# Editing a minibinder against a Leptospiraceae DUF4430 protein

The target is a DUF4430 domain-containing protein from a Leptospiraceae bacterium.

Target sequence: MKAKWIIAILIVASLHCSPGEQSQSASGENSIEITLEGPSNAPEANKAIKVEFEEGTVLDLLLKTSSQGLLKFKYSGVGEKAFVESLQGVGPAGDGESGKYWIYSINGKLSNLGVGSQTIRGGDRLKWCYLSFAERNNCADK

The site includes strand residues such as Ser76, Phe83, Glu85 and Tyr101, loops around Asp95 and Asn112, and a helical stretch bearing Phe133 and Arg136. The binder is a helical protein of 88 residues.

Starting binder: MEEELSGISKAVLERLLEKAEKFRNMPESEDANELFKEVRKEIEKLSSEEIEAILEHIEDYESYYLQMMLRAMLRKREKEEEEEEEAQ

Modelled complex:
């Protein structure tokens, strides 16, 4: 009795249908959807991406997206004092009442924290909006 | 009464932080927009050095909109300086 014939049976493709491949389709809990709603004349600042991310600050998330070449951003300061200067080459414009700024919401709620202080985790929705202060609630859900 | 903190009056800093906290939490309204304009005008009176001192002393947890306004003013002044140098 020879084992050669048993080995041929083990090559059956049924082993390639592992649960691990099916589990990867549930990446929504380990990913964050990032939406940018920038000025109409900057199409690269008007898009949505999805990135794998477990937990950290919004700054950690932005650094990851930049390292993967998904978004460009510039910031100043360190840690809890970090402040986003621009996204996709778009920075603050104008001043006074009509000045435009990057503000953000998480799961439809405006954040008033800096990116180095705001925590975020997989499954969250991050939205960046280029708005005047008067328009800021347009970045939030009703 | 004024107290200095590394080149900025403590009273000025506290006043700005109080106003920024107030309008941050107000619903969208004419009153909130007027308070924003008031803070903006106060910032216009500060030197760039004073603005930088405020940015070094504030906690970003509770002052995001104030940081936005301060940094926007610095950027505007940097652009104006560049345009003046190019015109010379």
């Amino acid at each position: 009795m020879k084992a050669k014939w048993i080995i041929a049976i083990l090559i059956v493709a049924s082993l390639h249908c592992s649960p691990g491949e099916q589990s990867q389709s549930a990446s929504g809990e380990n990913s964050i959807e990032i939406t940018l709603e920038g000025p109409s004349n900057a199409p690269e600042a008007n898009k949505a991406i999805k990135v794998e991310f477990e937990e950290g600050t919004v700054l950690d998330l932005l650094l990851k997206t930049s390292s993967q070449g998904l978004l460009k951003f510039k910031y100043s300061g360190v840690g809890e004092k970090a402040f986003v200067e621009s996204l996709q080459g778009v920075g603050p414009a104008g001043d006074g009442e009509s000045g435009k700024y990057w503000i953000y919401s998480i799961n439809g709620k405006l954040s008033n924290l800096g990116v180095g202080s705001q925590t975020i985790r997989g499954g969250d929705r991050l939205k960046w909006c280029y708005l005047s202060f008067a328009e800021r609630n347009n970045c939030a859900d009703k | 009464m004024e107290e200095e903190l590394s080149g900025i009056s403590k009273a000025v800093l506290e006043r700005l932080l109080e106003k920024a906290e107030k309008f941050r939490n107000m619903p969208e309204s004419e009153d909130a927009n007027e308070l924003f304009k008031e803070v903006r005008k106060e910032i216009e009176k500060l030197s760039s050095e004073e603005i930088e001192a405020i940015l070094e002393h504030i906690e970003d947890y509770e002052s995001y909109y104030l940081q936005m306004m301060l940094r926007a003013m610095l950027r505007k002044r940097e652009k104006e300086e560049e345009e003046e140098e190019e015109a010379q």

Every structure and outcome here comes from prediction, and no binding was measured. Each trial edits the incumbent, the best design so far, and is compared with it.

## Trial 1: Phe23Tyr/Ile58Tyr

Phe23Tyr/Ile58Tyr leaves predicted binding essentially unchanged. The edits add a hydroxyl in the binder's first helix and an aromatic ring in a loop. Neither version can be placed reliably on the target, so there are no contacts to interpret, and the starting design remains the incumbent.

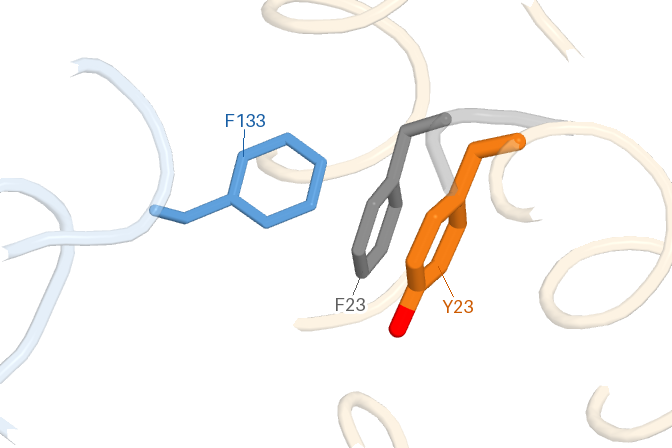
Phe23Tyr near target Phe133, with the old side chain gray, the new one orange and target residues blue. In every panel, a dashed line is a polar contact in that particular model; the description keeps to bonds found in a majority of the models.

## Trial 2: Arg71Tyr/Lys79Arg

Arg71Tyr/Lys79Arg is predicted to improve binding greatly, and both edits are carried forward. The binder now has a credible position on the target. In its fourth helix, Tyr71 lies against target Ser76 and Phe83, while Arg79 only grazes the loop from Pro92 to Asp95. An aromatic ring beside Phe83 is a plausible anchor, although the pairing prevents assigning credit.

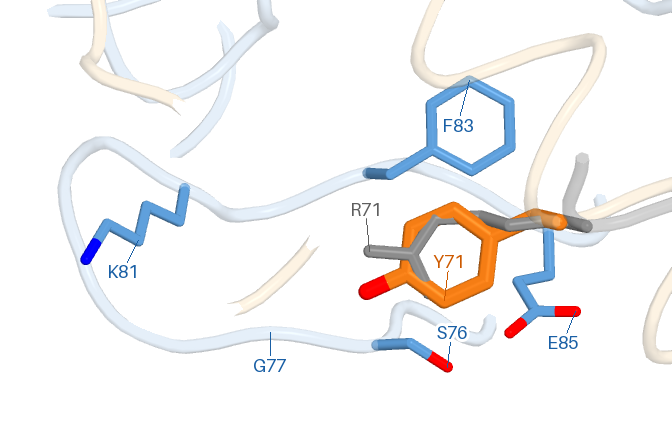
Arg71Tyr with target Ser76, Phe83 and Glu85.

## Trial 3: Arg40Gly/Tyr61Pro

With Arg40Gly/Tyr61Pro, predicted binding is improved, giving a new incumbent. Position 40, in the second helix, makes no lasting target contact either way. In the binder's loop, Tyr61 only brushed target Leu113, whereas Pro61 forms a backbone hydrogen bond with Gly114. Binder Glu62 and Ser63 also engage target Asn112. Proline restricts backbone motion and may hold this loop in a suitable shape.

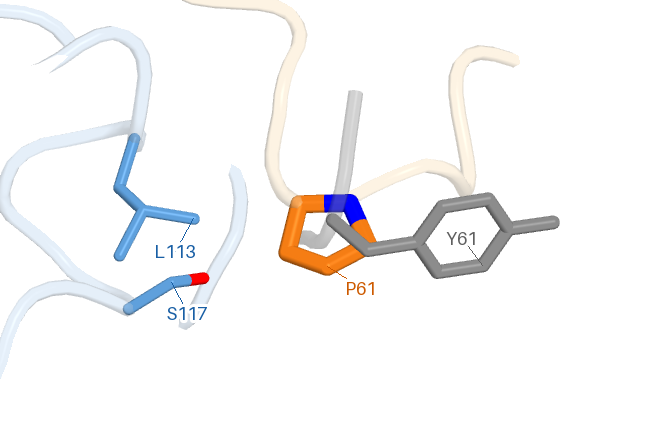
Tyr61Pro with target Leu113 and Ser117.

## Trial 4: Phe36Tyr/Ala72Pro

The Phe36Tyr/Ala72Pro variant is predicted to bind much worse and is discarded. In the second helix, Phe36 met target Gly96, Tyr101 and Phe133, but Tyr36 keeps only Phe133. Pro72 retains alanine's contacts with target Pro92 and Tyr101. However, proline lacks the amide hydrogen that helical bonding needs, so it may distort the fourth helix.

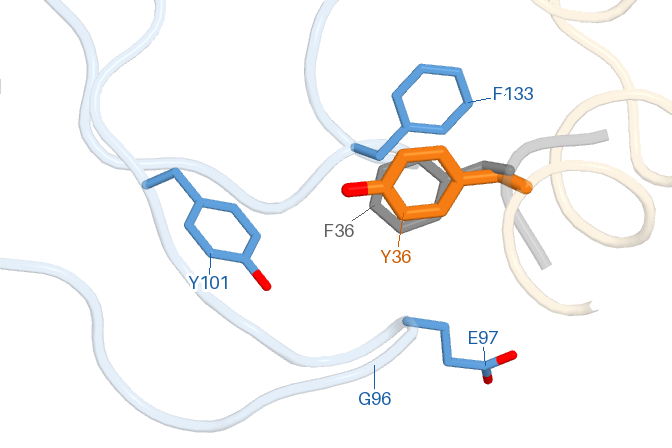
Phe36Tyr with target Gly96, Tyr101 and Phe133.

## Trial 5: Tyr71Arg/Arg75Ala

Tyr71Arg/Arg75Ala is predicted to be strongly deleterious, so the incumbent stays. Arg71 hydrogen-bonds to target Ser76 and still meets Phe83, but no longer reaches Glu85. One helical turn away, alanine removes Arg75's hydrogen bond to Ser76 and its salt bridge with Glu85. Losing both a ring and a charge pair probably loosens the hold on the target's strands.

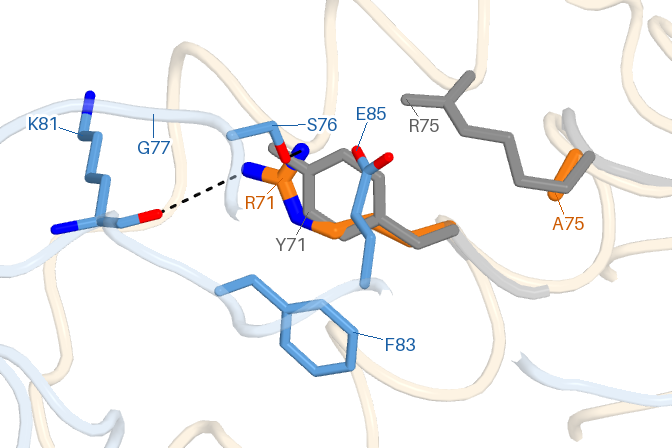
Tyr71Arg/Arg75Ala with target Ser76, Phe83 and Glu85.

## Trial 6: Arg24His/Glu28Ala

Arg24His/Glu28Ala is predicted to be beneficial, and both edits join the incumbent. His24, in the first helix, keeps arginine's contact and backbone hydrogen bond with target Asn112. In the next loop, Ala28 has less contact with target Asn137 than glutamate had. These local changes do not explain the gain. It may come from elsewhere, as binder Lys37 now forms a salt bridge with target Glu97 and binder Tyr65 reaches Arg136.

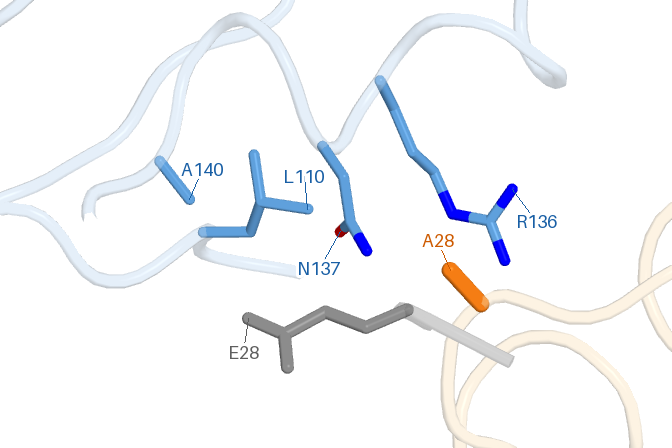
Glu28Ala with target Arg136 and Asn137.

## Trial 7: Tyr64Ala/Met73Arg

Tyr64Ala/Met73Arg is predicted to impair binding and is dropped. Early in the fourth helix, Tyr64 lies among target Phe83, Tyr104, Asn112 and Leu113, and hydrogen-bonds to the backbone of Trp102. Alanine loses the aromatic neighbors and that bond. Arg73 turns methionine's contact with target Asp95 into a salt bridge, which apparently cannot compensate.

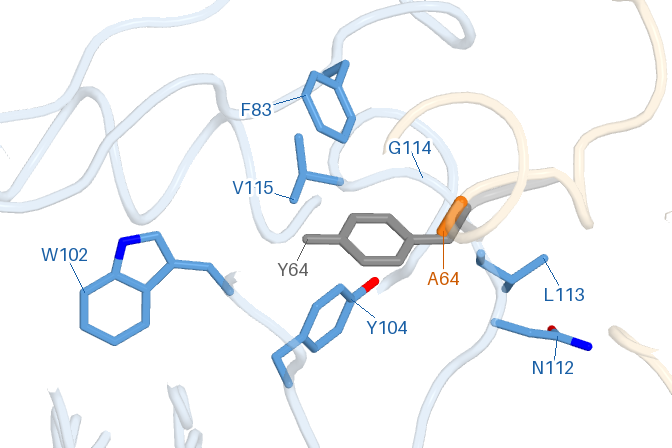
Tyr64Ala with target Phe83, Trp102, Tyr104 and Asn112.

## Trial 8: Tyr65Phe/Gln67Lys

Predicted binding is reduced by Tyr65Phe/Gln67Lys, and neither fourth-helix edit is kept. Phe65 still meets target Ile103, Phe133 and Arg136, but loses Asn112. Lys67 stays against target Phe83 without glutamine's hydrogen bond to the Lys81 backbone. Each edit retains nonpolar contact while giving up a polar partner, which may account for the decline.

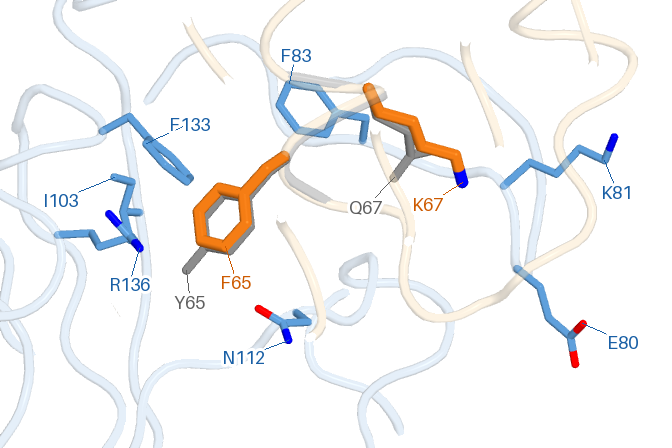
Tyr65Phe/Gln67Lys with target Lys81, Phe83, Asn112 and Arg136.

## Trial 9: Asn33Asp/Met68Leu

Asn33Asp/Met68Leu is predicted to be very harmful and is set aside. In the second helix, Asp33 loses asparagine's hydrogen bond to target Arg136, despite its complementary charge. In the fourth, Met68 spanned target Phe83 and Tyr101, while the shorter, branched leucine reaches only Tyr101. The backbone bonds from binder Pro61 and Ser63 also disappear, suggesting a wider shift.

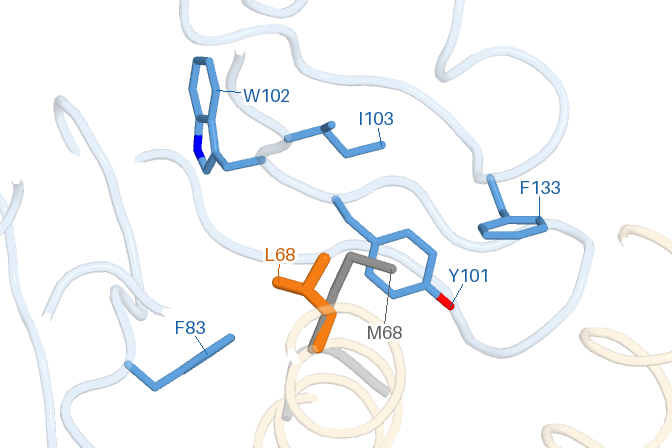
Met68Leu with target Phe83 and Tyr101.

## Trial 10: Pro27Ala/Tyr64Ala

With Pro27Ala/Tyr64Ala, the design is predicted to bind worse, and the incumbent stands. Pro27 only skimmed target Arg136. Ala27 bonds to it through the backbone, and neighboring binder residues gain bonds to Arg136 and Asn137. Ala64, however, keeps only target Leu113, so the new loop contacts seem a poor exchange for the tyrosine's.

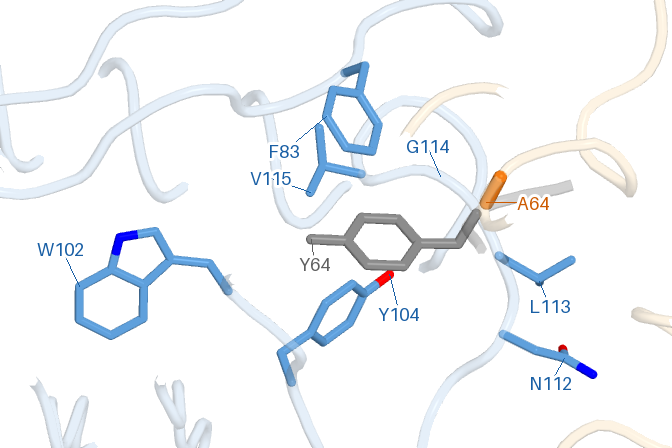
Tyr64Ala with target Phe83, Tyr104, Asn112 and Leu113.

## Trial 11: Met68Glu/Tyr71Leu

Met68Glu/Tyr71Leu is predicted to impair binding severely and is not retained. Glu68 loses target Phe83 and puts a charge beside Tyr101, where shedding water is probably costly. Leu71 keeps target Phe83 and Glu85 but exchanges Ser76 for Pro92. Binder Tyr64 also leaves Phe83, so that target ring is less well covered.

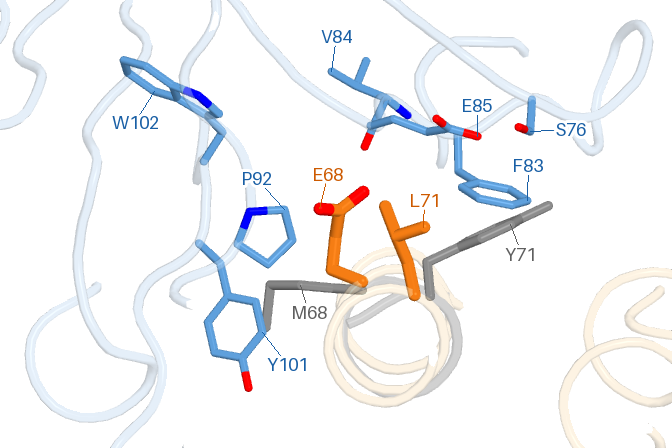
Met68Glu/Tyr71Leu with target Ser76, Phe83, Glu85 and Tyr101.

## Trial 12: Pro27Ala/Tyr71Phe

Predicted binding is sharply reduced by Pro27Ala/Tyr71Phe, which is rejected. Ala27 again forms a backbone bond with target Arg136. Phe71 keeps a ring against target Phe83 and Glu85 but, like leucine, trades Ser76 for Pro92. Tyrosine's hydroxyl may help position the ring, though binder Tyr65 also loses contacts here and the cause is not isolated.

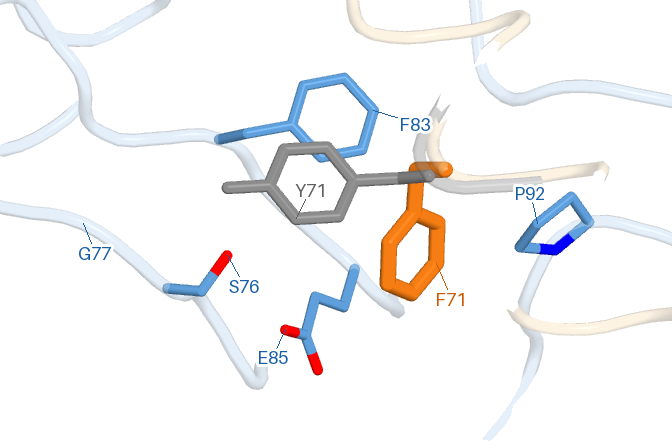
Tyr71Phe with target Ser76, Phe83, Glu85 and Pro92.

## Trial 13: Phe23Val/Tyr64Ala

The Phe23Val/Tyr64Ala design is predicted to bind far worse and goes no further. Val23 still touches target Phe133, with a smaller side chain. Ala64 makes only glancing contacts, and binder His24 and Glu62 lose their links to target Asn112. Shrinking both aromatic residues probably leaves too little surface to seat the binder.

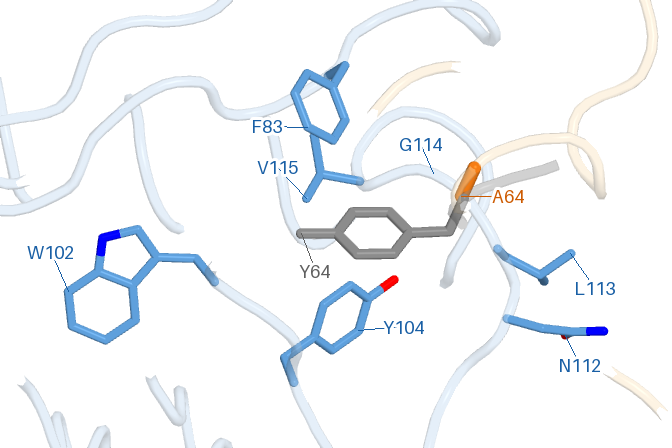
Tyr64Ala with target Phe83, Asn112, Leu113 and Gly114.

## Trial 14: Ala32Glu/Tyr71Leu

Ala32Glu/Tyr71Leu is predicted to be highly deleterious, leaving the incumbent in place. In the second helix, glutamate converts alanine's faint contact with target Arg136 into a salt bridge. Leu71 keeps only target Phe83, and binder Ser63 and Gln67 lose their hydrogen bonds. As in trial 7, a new charge pair accompanies a lost tyrosine without rescuing the design.

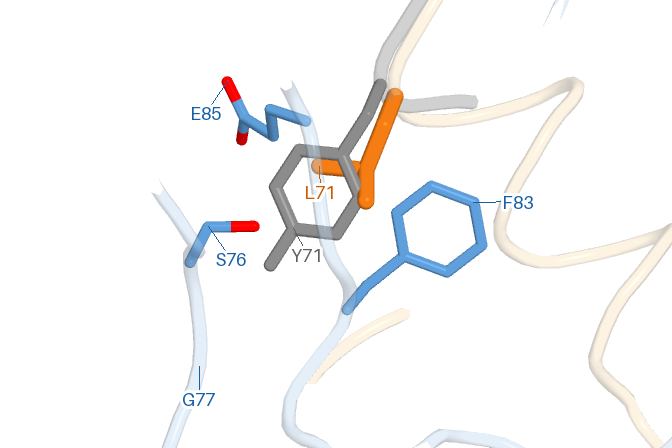
Tyr71Leu with target Ser76, Phe83 and Glu85.

## Trial 15: Phe36Met/Glu62Phe

Phe36Met/Glu62Phe is predicted to impair binding greatly and is discarded. Met36 keeps target Phe133 but loses Gly96, Glu97 and Tyr101, and binder Lys37 loses its salt bridge. In the loop, Phe62 only brushes target Asn112 and Leu113, which glutamate lay against. A larger hydrophobic side chain does not necessarily make more contact.

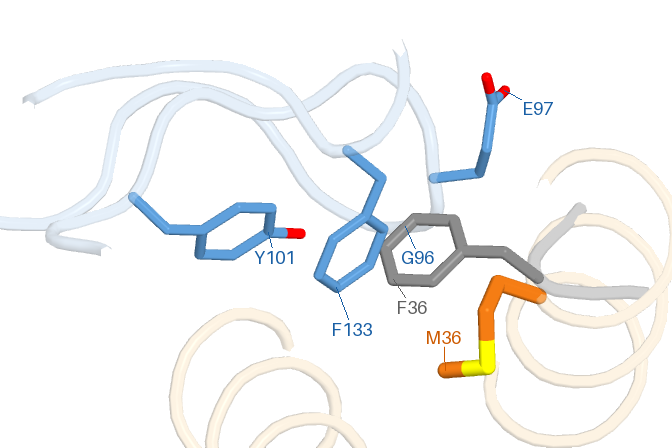
Phe36Met with target Gly96, Glu97, Tyr101 and Phe133.

## Trial 16: Met26Asp/Ser63Tyr

For the loop edits Met26Asp/Ser63Tyr, predicted binding is reduced, and neither is kept. Asp26 loses methionine's slight contact with target Arg136, although the following residues gain backbone bonds there. Tyr63 loses serine's backbone hydrogen bond with target Asn112. A side chain can affect a backbone bond indirectly, and here the added bulk may displace the loop.

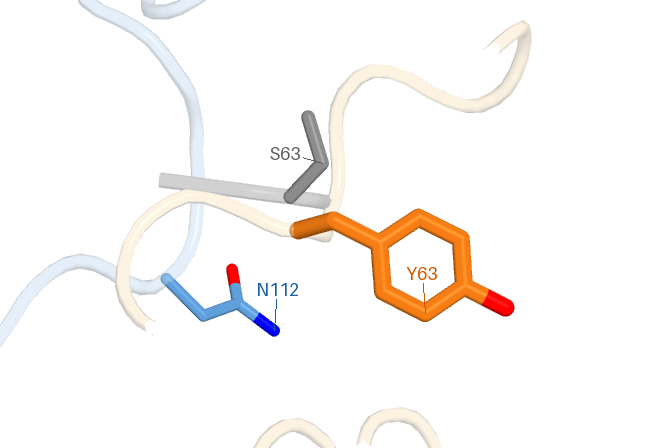
Ser63Tyr beside target Asn112, with the old binder laid onto the new pose.

## Trial 17: Ala32Ile/Tyr64Leu

Ala32Ile/Tyr64Leu is predicted to be very harmful, so the incumbent remains. Ile32 makes fuller contact with target Phe133 than alanine did. Leu64 preserves tyrosine's packing partners but has no hydroxyl for the target's Trp102 backbone, and binder Pro61 and Ser63 lose their backbone bonds. Filling this space with a nonpolar group may not be enough.

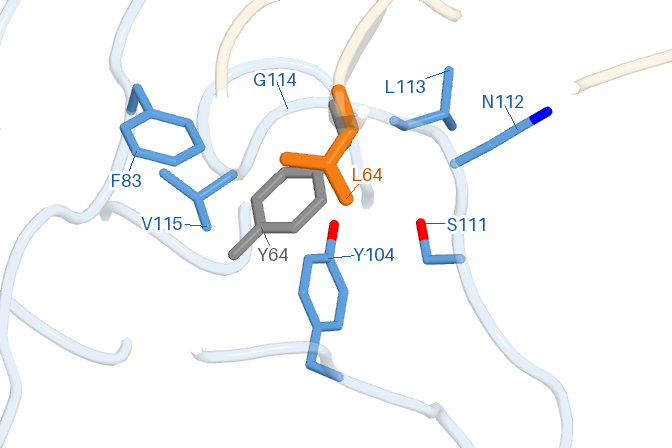
Tyr64Leu with target Phe83, Tyr104, Asn112 and Leu113.

## Trial 18: Leu55Phe/Ile58Glu

With Leu55Phe/Ile58Glu, predicted binding is greatly reduced, and the pair is dropped. Leu55, in the third helix, and Ile58, in the next loop, only graze target Lys81. Phe55 loses that contact and Glu58 forms no salt bridge, which hardly explains so large an effect. The edits may disturb the binder's own packing, since its Ser63 and Gln67 also lose hydrogen bonds.

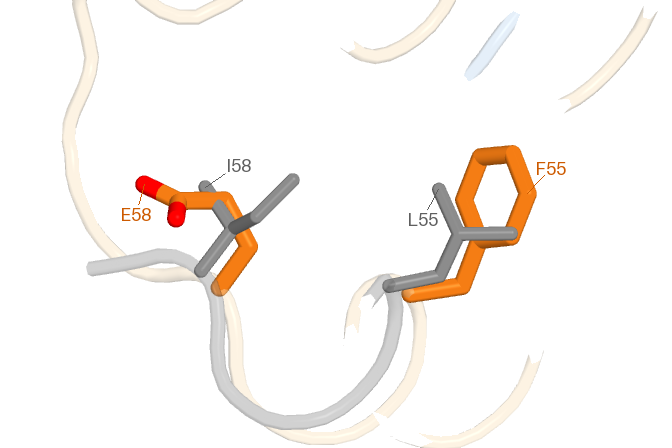
Leu55Phe/Ile58Glu, with no target residue close enough to be drawn.

## Trial 19: Phe36Tyr/Glu62Thr

Phe36Tyr/Glu62Thr is predicted to bind worse and is not carried forward. Tyr36 keeps target Phe133 and hydrogen-bonds to the Gly96 backbone, but loses Glu97 and Tyr101. The shorter Thr62 keeps target Asn112 without reaching Leu113. Both replacements tried at position 36 lose Tyr101, suggesting that phenylalanine fits this space best.

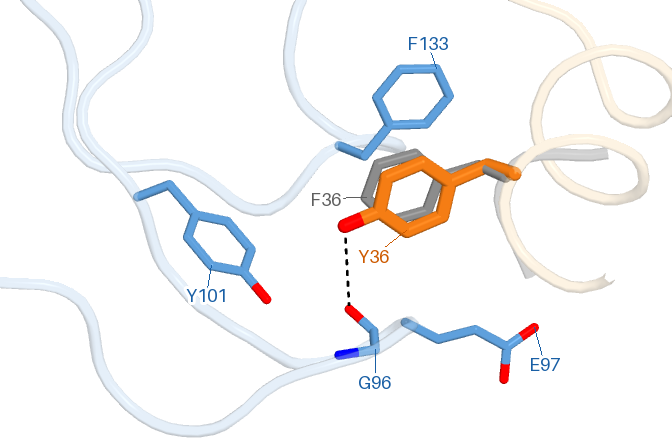
Phe36Tyr with target Gly96, Glu97, Tyr101 and Phe133.

## The final design

The best design comes from trial 6 and carries Arg24His/Glu28Ala/Arg40Gly/Tyr61Pro/Arg71Tyr/Lys79Arg. It is predicted to bind far better than the start, with a confidently modelled interface.

Final binder: MEEELSGISKAVLERLLEKAEKFHNMPASEDANELFKEVGKEIEKLSSEEIEAILEHIEDPESYYLQMMLYAMLRKREREEEEEEEAQ

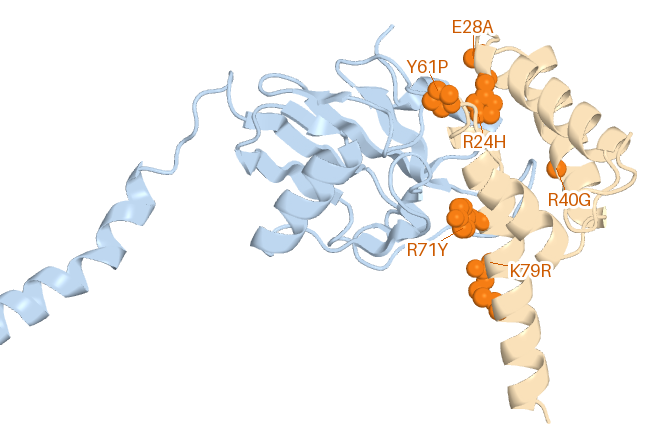
The final complex, with the target pale blue, the binder pale orange and side chains that differ from the start as orange spheres.

## What this target wants from a binder

The predictions favor a fourth helix that covers the target's aromatic residues while meeting nearby polar groups. Because edits came in pairs, each preference is an inference. Binder positions 64 and 71 favor tyrosine, with both rings against target Phe83 and polar tips able to reach Trp102 and Ser76, respectively. Position 68 favors a long, flexible, nonpolar methionine spanning Phe83 and Tyr101.

Around this core, binder Tyr65 meets target Ile103 and Asn112, Gln67 bonds to the Lys81 backbone, and Arg75 pairs with Glu85. The second helix contributes Phe36 against target Tyr101 and Phe133, Asn33 bonding to Arg136, and Lys37 pairing with Glu97. The loop favors Pro61, Glu62 and a small Ser63, lying along target Asn112 to Gly114.

The predictions argue against replacing those tyrosines or Phe36, putting proline at position 72, adding bulk at 62 or 63, or disturbing Leu55 and Ile58. They also disfavor trading the central aromatic contacts for extra salt bridges or hydrogen bonds at the edge.